Substitutions in a minibinder against YlqD

The target was the YlqD protein from Bacillaceae.

Target sequence: MQIIKKVAVKHVLTERMREKMMSDLKKDQERLEKEIEQLRFQMQKQLKSVETIRRSGEIRERFHKEIDKRKDKIHSSDFQRSQLEQLPLHSEISSGYVDAMEEIEEGAEWPSPEQEIVVRDGEIIKIRQNRTDNDDGMV

Starting binder sequence: DDFTRRLLLRMIASNLLRQARAQLEQLRRAARAGRPESPEEVRRTLASIRVKLRQAERALEELQQ

Predicted complex (target, then binder):
Amino acid sequence: MQIIKKVAVKHVLTERMREKMMSDLKKDQERLEKEIEQLRFQMQKQLKSVETIRRSGEIRERFHKEIDKRKDKIHSSDFQRSQLEQLPLHSEISSGYVDAMEEIEEGAEWPSPEQEIVVRDGEIIKIRQNRTDNDDGMV
Amino acid sequence: DDFTRRLLLRMIASNLLRQARAQLEQLRRAARAGRPESPEEVRRTLASIRVKLRQAERALEELQQ
């Protein structure tokens, strides 16, 4: 008798993957920095046409909110780069699951052993089974 | 690349949660052994855990965007 089960897909953090992730984070930060400069320029342009302190304050507040959003994203990017540098090379993390067919018969272990596919740089390097009765020892 | 970025966020969140769990376990073991850390050391450790939890939460929220 055949059943459908979920199989985890895990990816290895390689040096190549880390370098690509770092490059992507740096590019995104540079884009955000340019957006901040554009926002500052547009704010000054609008401020030149106002007559009152009240309207000047409204313009500044509106643009500072948009600038602060970009600053928060830059801070997040700095944090992610720092974390990425500290992540152990060759660590594994799940990207999700795929469906697989499994043949079951009388006398088989139940629940059936969980399976994982390990991918490194686009290649399946390992297919392994984990014992289903073996938790992390949570107490 | 959206796949690569999502994978990074999962790695960061998983690692931060693992570190926070280890710090909590350290405090639990010290208390069980009858040798708890000083109140100041406990406070510092709990503050560190709270920072890691907030950072993990932000990474997981970003995954939903």

All structures and effects on binding were computed with a predictive model, and none was measured.

Step 1. Changing binder arginine 18 to glutamine and glutamine 64 to glutamate left predicted binding about the same. Position 18, in the first helix, and position 64, in the second, made no lasting contact with the target before or after. The starting sequence remained the template, the best design so far and the basis for the next substitution.

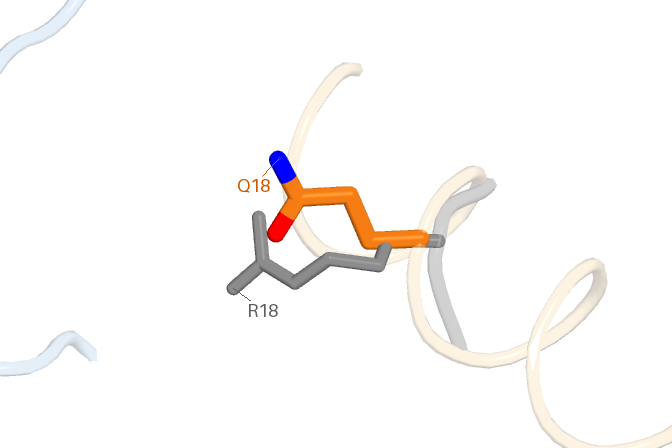
Arginine 18 to glutamine, with the old side chain gray and the new one orange; target residues, blue in close-ups, are too distant to appear here. These views use one predicted model apiece and draw its polar contacts as dashes; the discussion ignores those that don't recur across predictions.

Step 2. Methionine 11 to isoleucine and leucine 16 to isoleucine, both in the first helix, were together predicted to weaken binding. Met11 had rested against the target's hydrophobic Leu13, Leu87 and Ile93, while Leu16 only grazed Phe79 and Gln83. The variant could not be placed reliably. A shorter, branched side chain may have lacked methionine's reach, but neither substitution was tested alone.

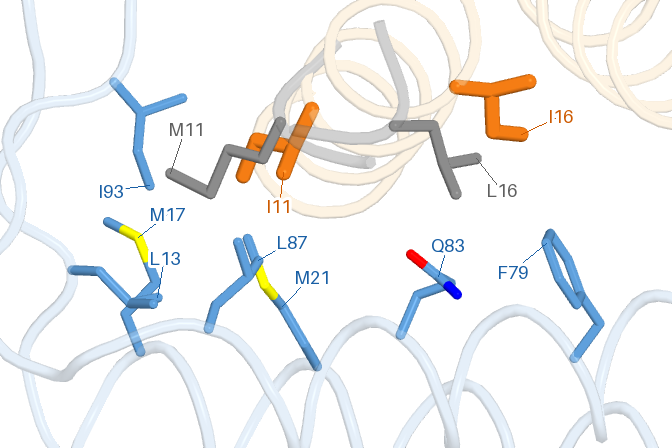
Methionine 11 and leucine 16 to isoleucine, with target residues including Leu13, Phe79, Gln83, Leu87 and Ile93.

Step 3. Isoleucine 12 to asparagine, with serine 14 to tryptophan, greatly weakened predicted binding. In the template's first helix, Ile12 lay against target Gln80 and Gln83, and Ser14 just brushed Ile93. The variant had no dependable bound position. Lost nonpolar packing, crowding by the large indole ring, or both could have been responsible.

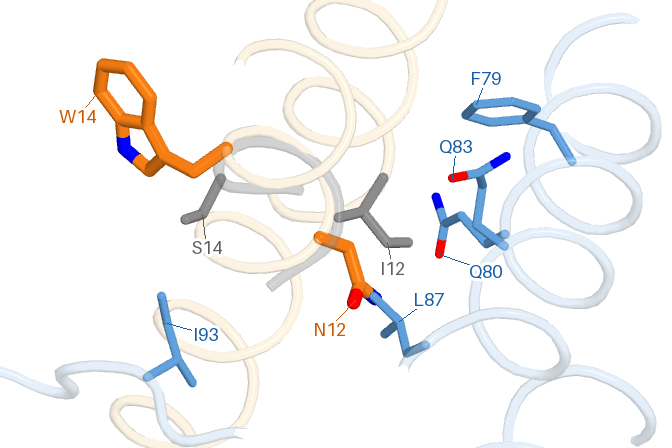
Isoleucine 12 to asparagine and serine 14 to tryptophan, overlaid on the template's pose beside target Phe79, Gln80, Gln83, Leu87 and Ile93.

Step 4. In the second helix, glutamine 55 to tyrosine was predicted to weaken binding. Glutamine had leaned on target Phe79, and tyrosine kept that contact while also reaching Ser76. Pairing two aromatic rings is often favorable, so the contacts did not explain the loss.

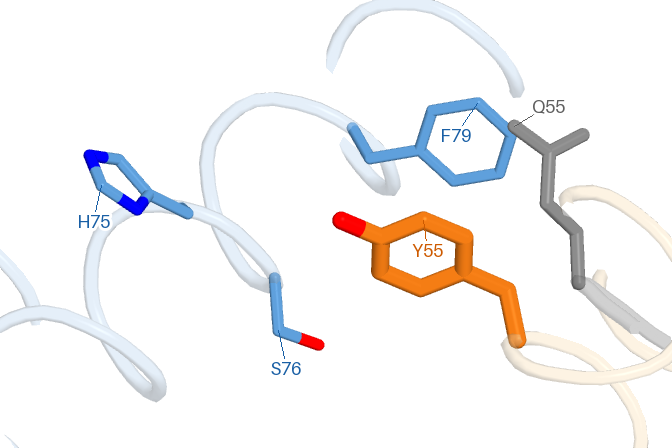
Glutamine 55 to tyrosine, with target His75, Ser76 and Phe79.

Step 5. Leucine 16 to asparagine was predicted to strengthen binding. Where leucine had only skimmed target Phe79 and Gln83, the new amide formed a hydrogen bond to Gln83, suggesting that this spot suited a polar partner. Binder Gln55 also gained a hydrogen bond to Gln83, Ile12 reached target Phe79, and Leu8 traded target Leu25 for Gln80. This variant became the template.

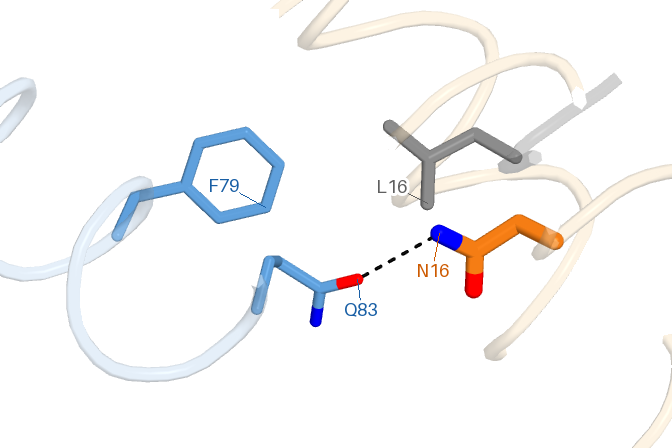
Leucine 16 to asparagine, with target Phe79 and Gln83.

Step 6. Arginine 5 to asparagine and arginine 10 to leucine, in the first helix, made little difference to predicted binding. Asn5 turned a glancing contact with target Gln80 into a hydrogen bond. Arg10 had bonded to the backbone of target Ser94 and lain against Ser95, whereas Leu10 scarcely reached that stretch. The gain and loss may have cancelled, or both may have mattered little. Neither substitution was kept.

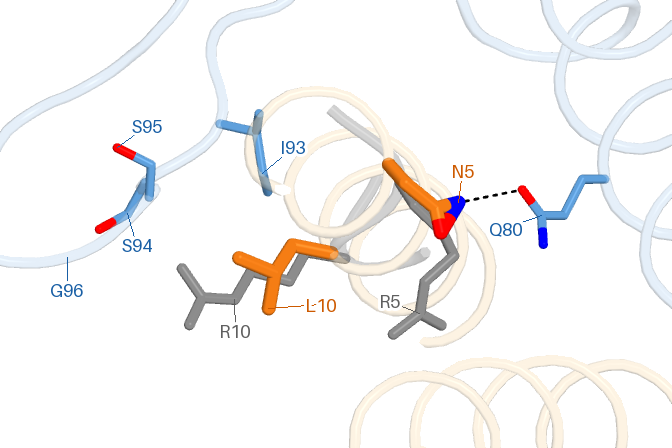
Arginine 10 to leucine and arginine 5 to asparagine, with target Gln80, Ile93, Ser94 and Ser95.

Step 7. Leucine 24 to tryptophan, paired with glutamate 62 to leucine, strengthened predicted binding. Position 24, in the first helix, had no persistent target contact in either form. In the second helix, Glu62 had hydrogen-bonded to target Ser76 and Gln80, and Leu62 instead packed against Ser76 and Phe79. Elsewhere, binder Leu8 lost contact with target Gln80, and binder Ala59 with Phe79. Covering the aromatic ring with leucine may have outweighed the lost hydrogen bonds, although an indirect effect of Trp24 could not be excluded. Both substitutions entered the template.

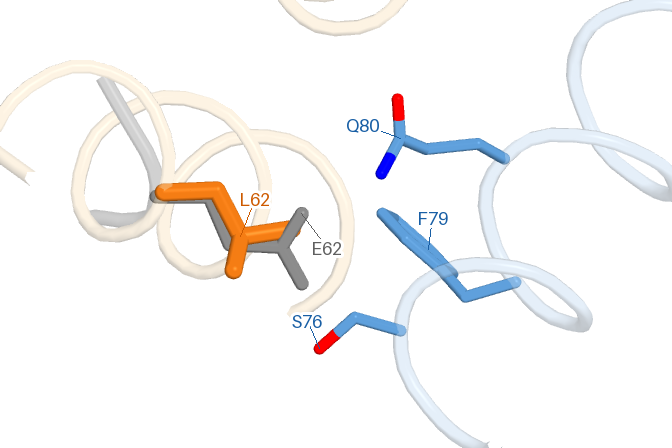
Glutamate 62 to leucine, with target Ser76, Phe79 and Gln80.

Step 8. Leucine 8 to glutamate and isoleucine 12 to valine were predicted to weaken binding sharply. Leu8 had sat against target Met21 and Leu84, and Ile12 against Phe79, Gln80 and Gln83. No trustworthy arrangement emerged for the variant. A carboxylate would be costly to bury among nonpolar side chains, and valine offers one carbon less for packing, but their separate effects were unknown.

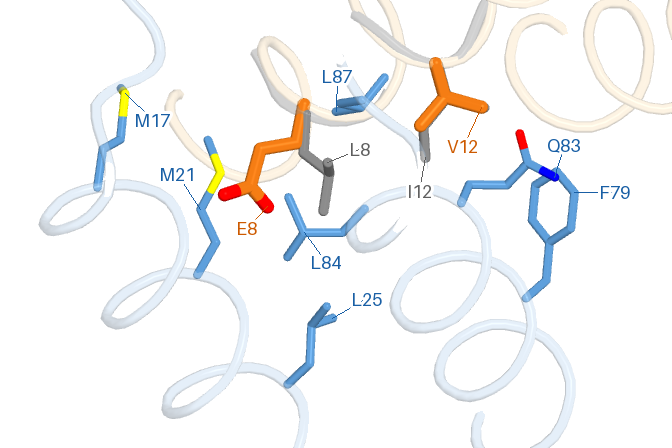
Leucine 8 to glutamate and isoleucine 12 to valine, overlaid on the template's pose near target Met21, Leu25, Phe79, Gln83 and Leu84.

Step 9. Changing leucine 7 to phenylalanine weakened predicted binding. From the first helix, both side chains touched target His11, Met17, Met21, Ile93 and Ser95. Binder Met11 gained contact with target Met21, while Arg10 lost its bond to the target's Ser94 backbone. The larger ring may have nudged the helix at a site that leucine already filled.

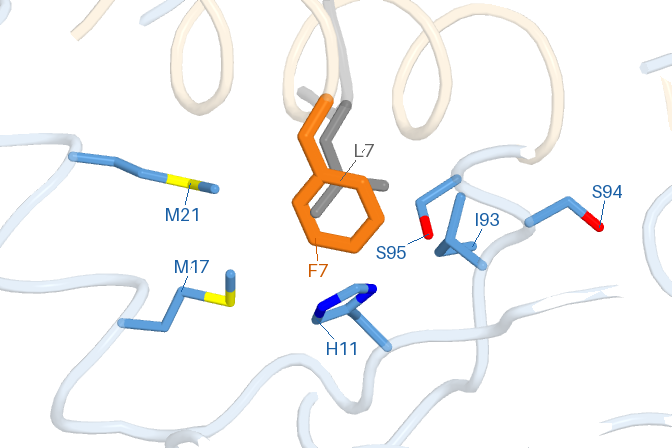
Leucine 7 to phenylalanine, among target His11, Met17, Met21, Ile93 and Ser95.

Step 10. Isoleucine 12 to glutamine was predicted to weaken binding severely. Isoleucine had spanned target Phe79, Gln80 and Gln83, and without it the binder's placement became uncertain. This single substitution showed that position 12 mattered in its own right. Together with the asparagine and valine variants, it suggested a need for isoleucine's nonpolar bulk and shape, even beside two target glutamines.

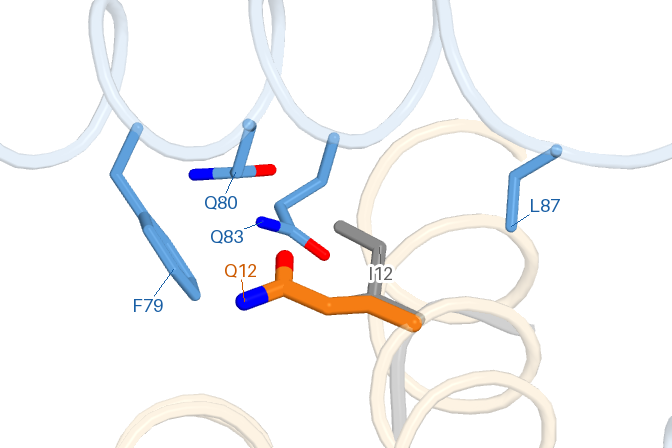
Isoleucine 12 to glutamine, overlaid on the template's pose with target Phe79, Gln80, Gln83 and Leu87.

Step 11. With arginine 10 changed to alanine, predicted binding grew stronger. The arginine's hydrogen bond to the target's Ser94 backbone disappeared, but alanine settled against Ser95 and binder Ser14 took up a bond to that same backbone. Binder Leu8 gained target Leu25 and Met11 gained target Met17, while Phe3 left target His11 and Ser95 and Leu7 left target Ile93. A small side chain may have let the helix reseat, which would fit the lack of gain in the variant with bulkier Leu10. Ala10 was carried into the template.

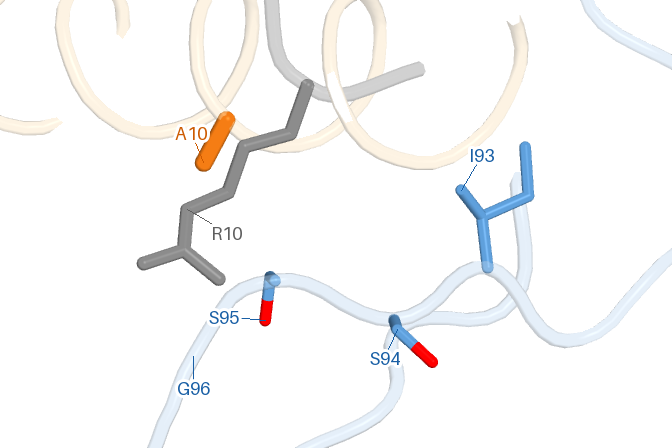
Arginine 10 to alanine, with target Ile93, Ser94, Ser95 and Gly96.

Step 12. Methionine 11 to tyrosine was predicted to weaken binding. Methionine had touched target Leu13, Met17 and Ile93. Tyrosine exchanged Met17 for Leu87 and added hydrogen bonds to the backbone of target His11 and Leu13. Binder Phe3 and Leu7 recovered the contacts lost in step 11, but Ala10 and Ser14 let go of target Ser95 and Ser94. The new bonds apparently did not repay the cost of accommodating a rigid ring.

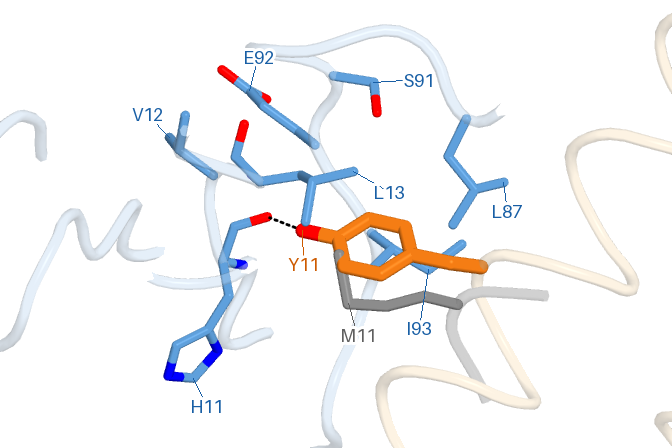
Methionine 11 to tyrosine, with target residues including His11, Leu13, Leu87 and Ile93.

Step 13. Isoleucine 49 to valine and valine 51 to threonine had no clear effect on predicted binding. Neither second-helix position engaged the target consistently, before or after, and the template stood.

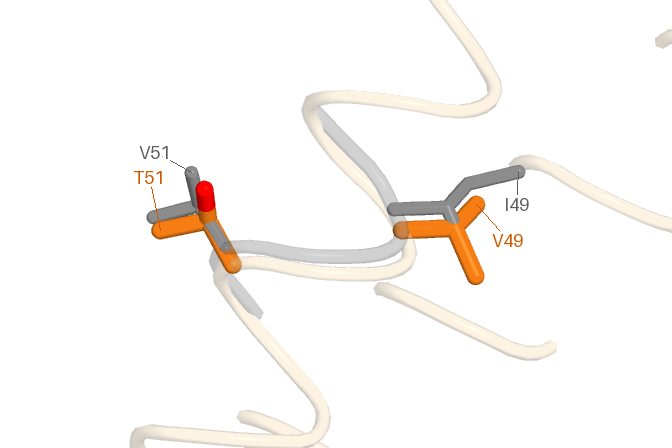
Isoleucine 49 to valine and valine 51 to threonine, with no target residue near enough to show.

Step 14. Arginine 50 to alanine, in the second helix, weakened predicted binding. Neither side chain held a stable contact with the target, yet contacts along the first helix changed. Binder Leu8, Ala10 and Met11 lost target Leu25, Ser95 and Met17, respectively, while Phe3 and Leu7 regained their earlier partners. The effect seemed indirect, and its cause was unclear.

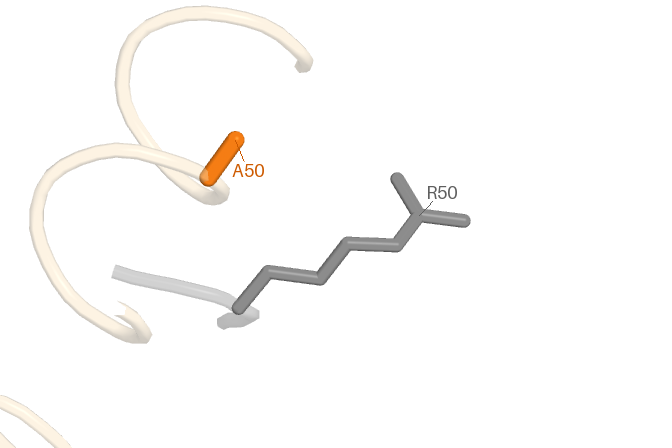
Arginine 50 to alanine, with no target residue close enough to draw.

Step 15. Isoleucine 49 to valine, this time alone, left predicted binding essentially unchanged. As in step 13, it removed one carbon at a position without lasting target contact. It was not retained.

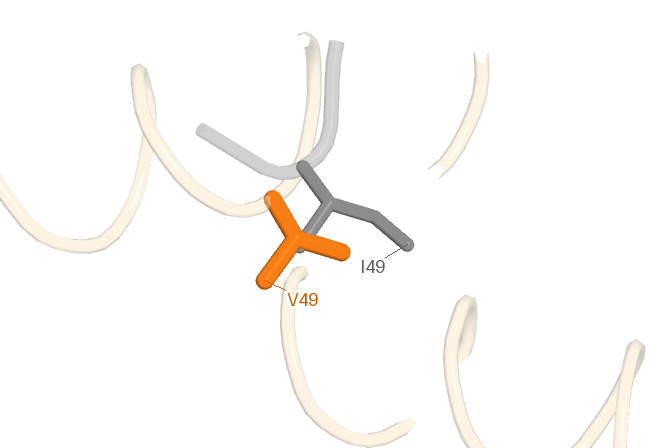
Isoleucine 49 to valine, with no target residue in range.

Step 16. Glutamate 25 to arginine and glutamate 40 to glycine were predicted to leave binding much as it was. Unlike the glutamate, Arg25 in the first helix reached Asp135 and Asp136 near the target's C terminus, touching both and hydrogen-bonding to their backbone. Position 40, in the second helix, stayed out of the interface. Contacts with a possibly mobile tail may have been worth little, or glycine may have offset them by loosening its helix. The template was unchanged.

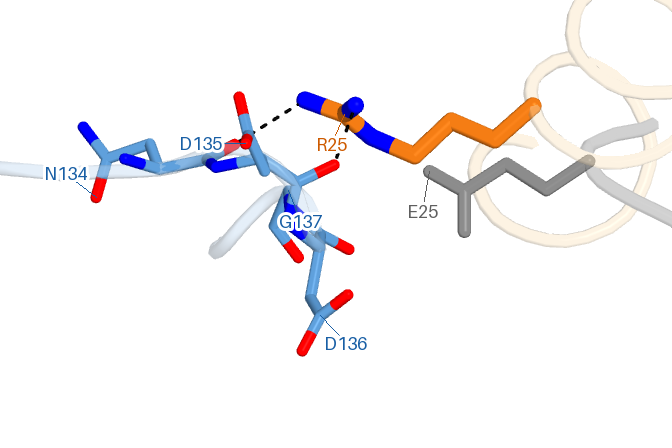
Glutamate 25 to arginine, with target Asn134, Asp135, Asp136 and Gly137.

The best design was the template from step 11, carrying leucine 16 to asparagine, leucine 24 to tryptophan, glutamate 62 to leucine and arginine 10 to alanine. Its interface was modelled with confidence, and it was predicted to bind far more strongly than the starting design.

Final sequence: DDFTRRLLLAMIASNNLRQARAQWEQLRRAARAGRPESPEEVRRTLASIRVKLRQAERALELLQQ

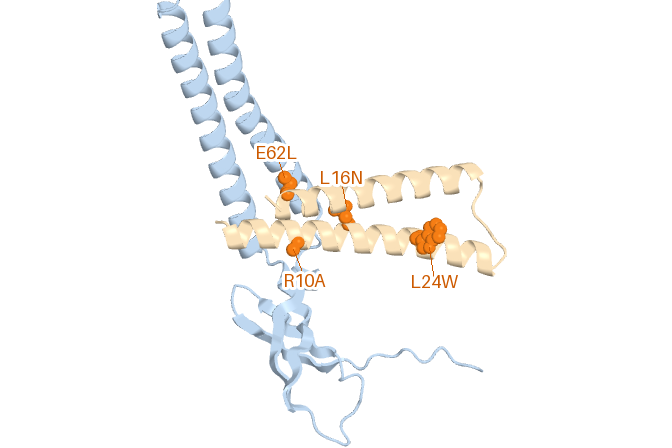
The whole final complex, with the target pale blue, the binder pale orange and the side chains that differ from the start as orange spheres.

The predictions favored a nonpolar, aliphatic face on the binder's first helix. Leu7, Leu8 and Met11 covered the target patch formed by Leu13, Met17, Met21, Leu25, Leu84 and Ile93, while Ile12 lay across target Phe79, Gln80 and Gln83. Around this core, they favored small residues at binder positions 10 and 14 beside target Ser94 and Ser95, and amides at 16 and 55 bonding to target Gln83. Leucine at 62 appeared to suit target Phe79, though it was tested only alongside Trp24.

The predictions argued against aromatic rings at binder positions 7, 11 and 55, against trimming Arg50 to alanine, and above all against replacing Ile12. A charge at position 8 was also suspect, on the evidence of one paired substitution. Extra hydrogen bonds, including those to the target's tail, did not reliably strengthen predicted binding.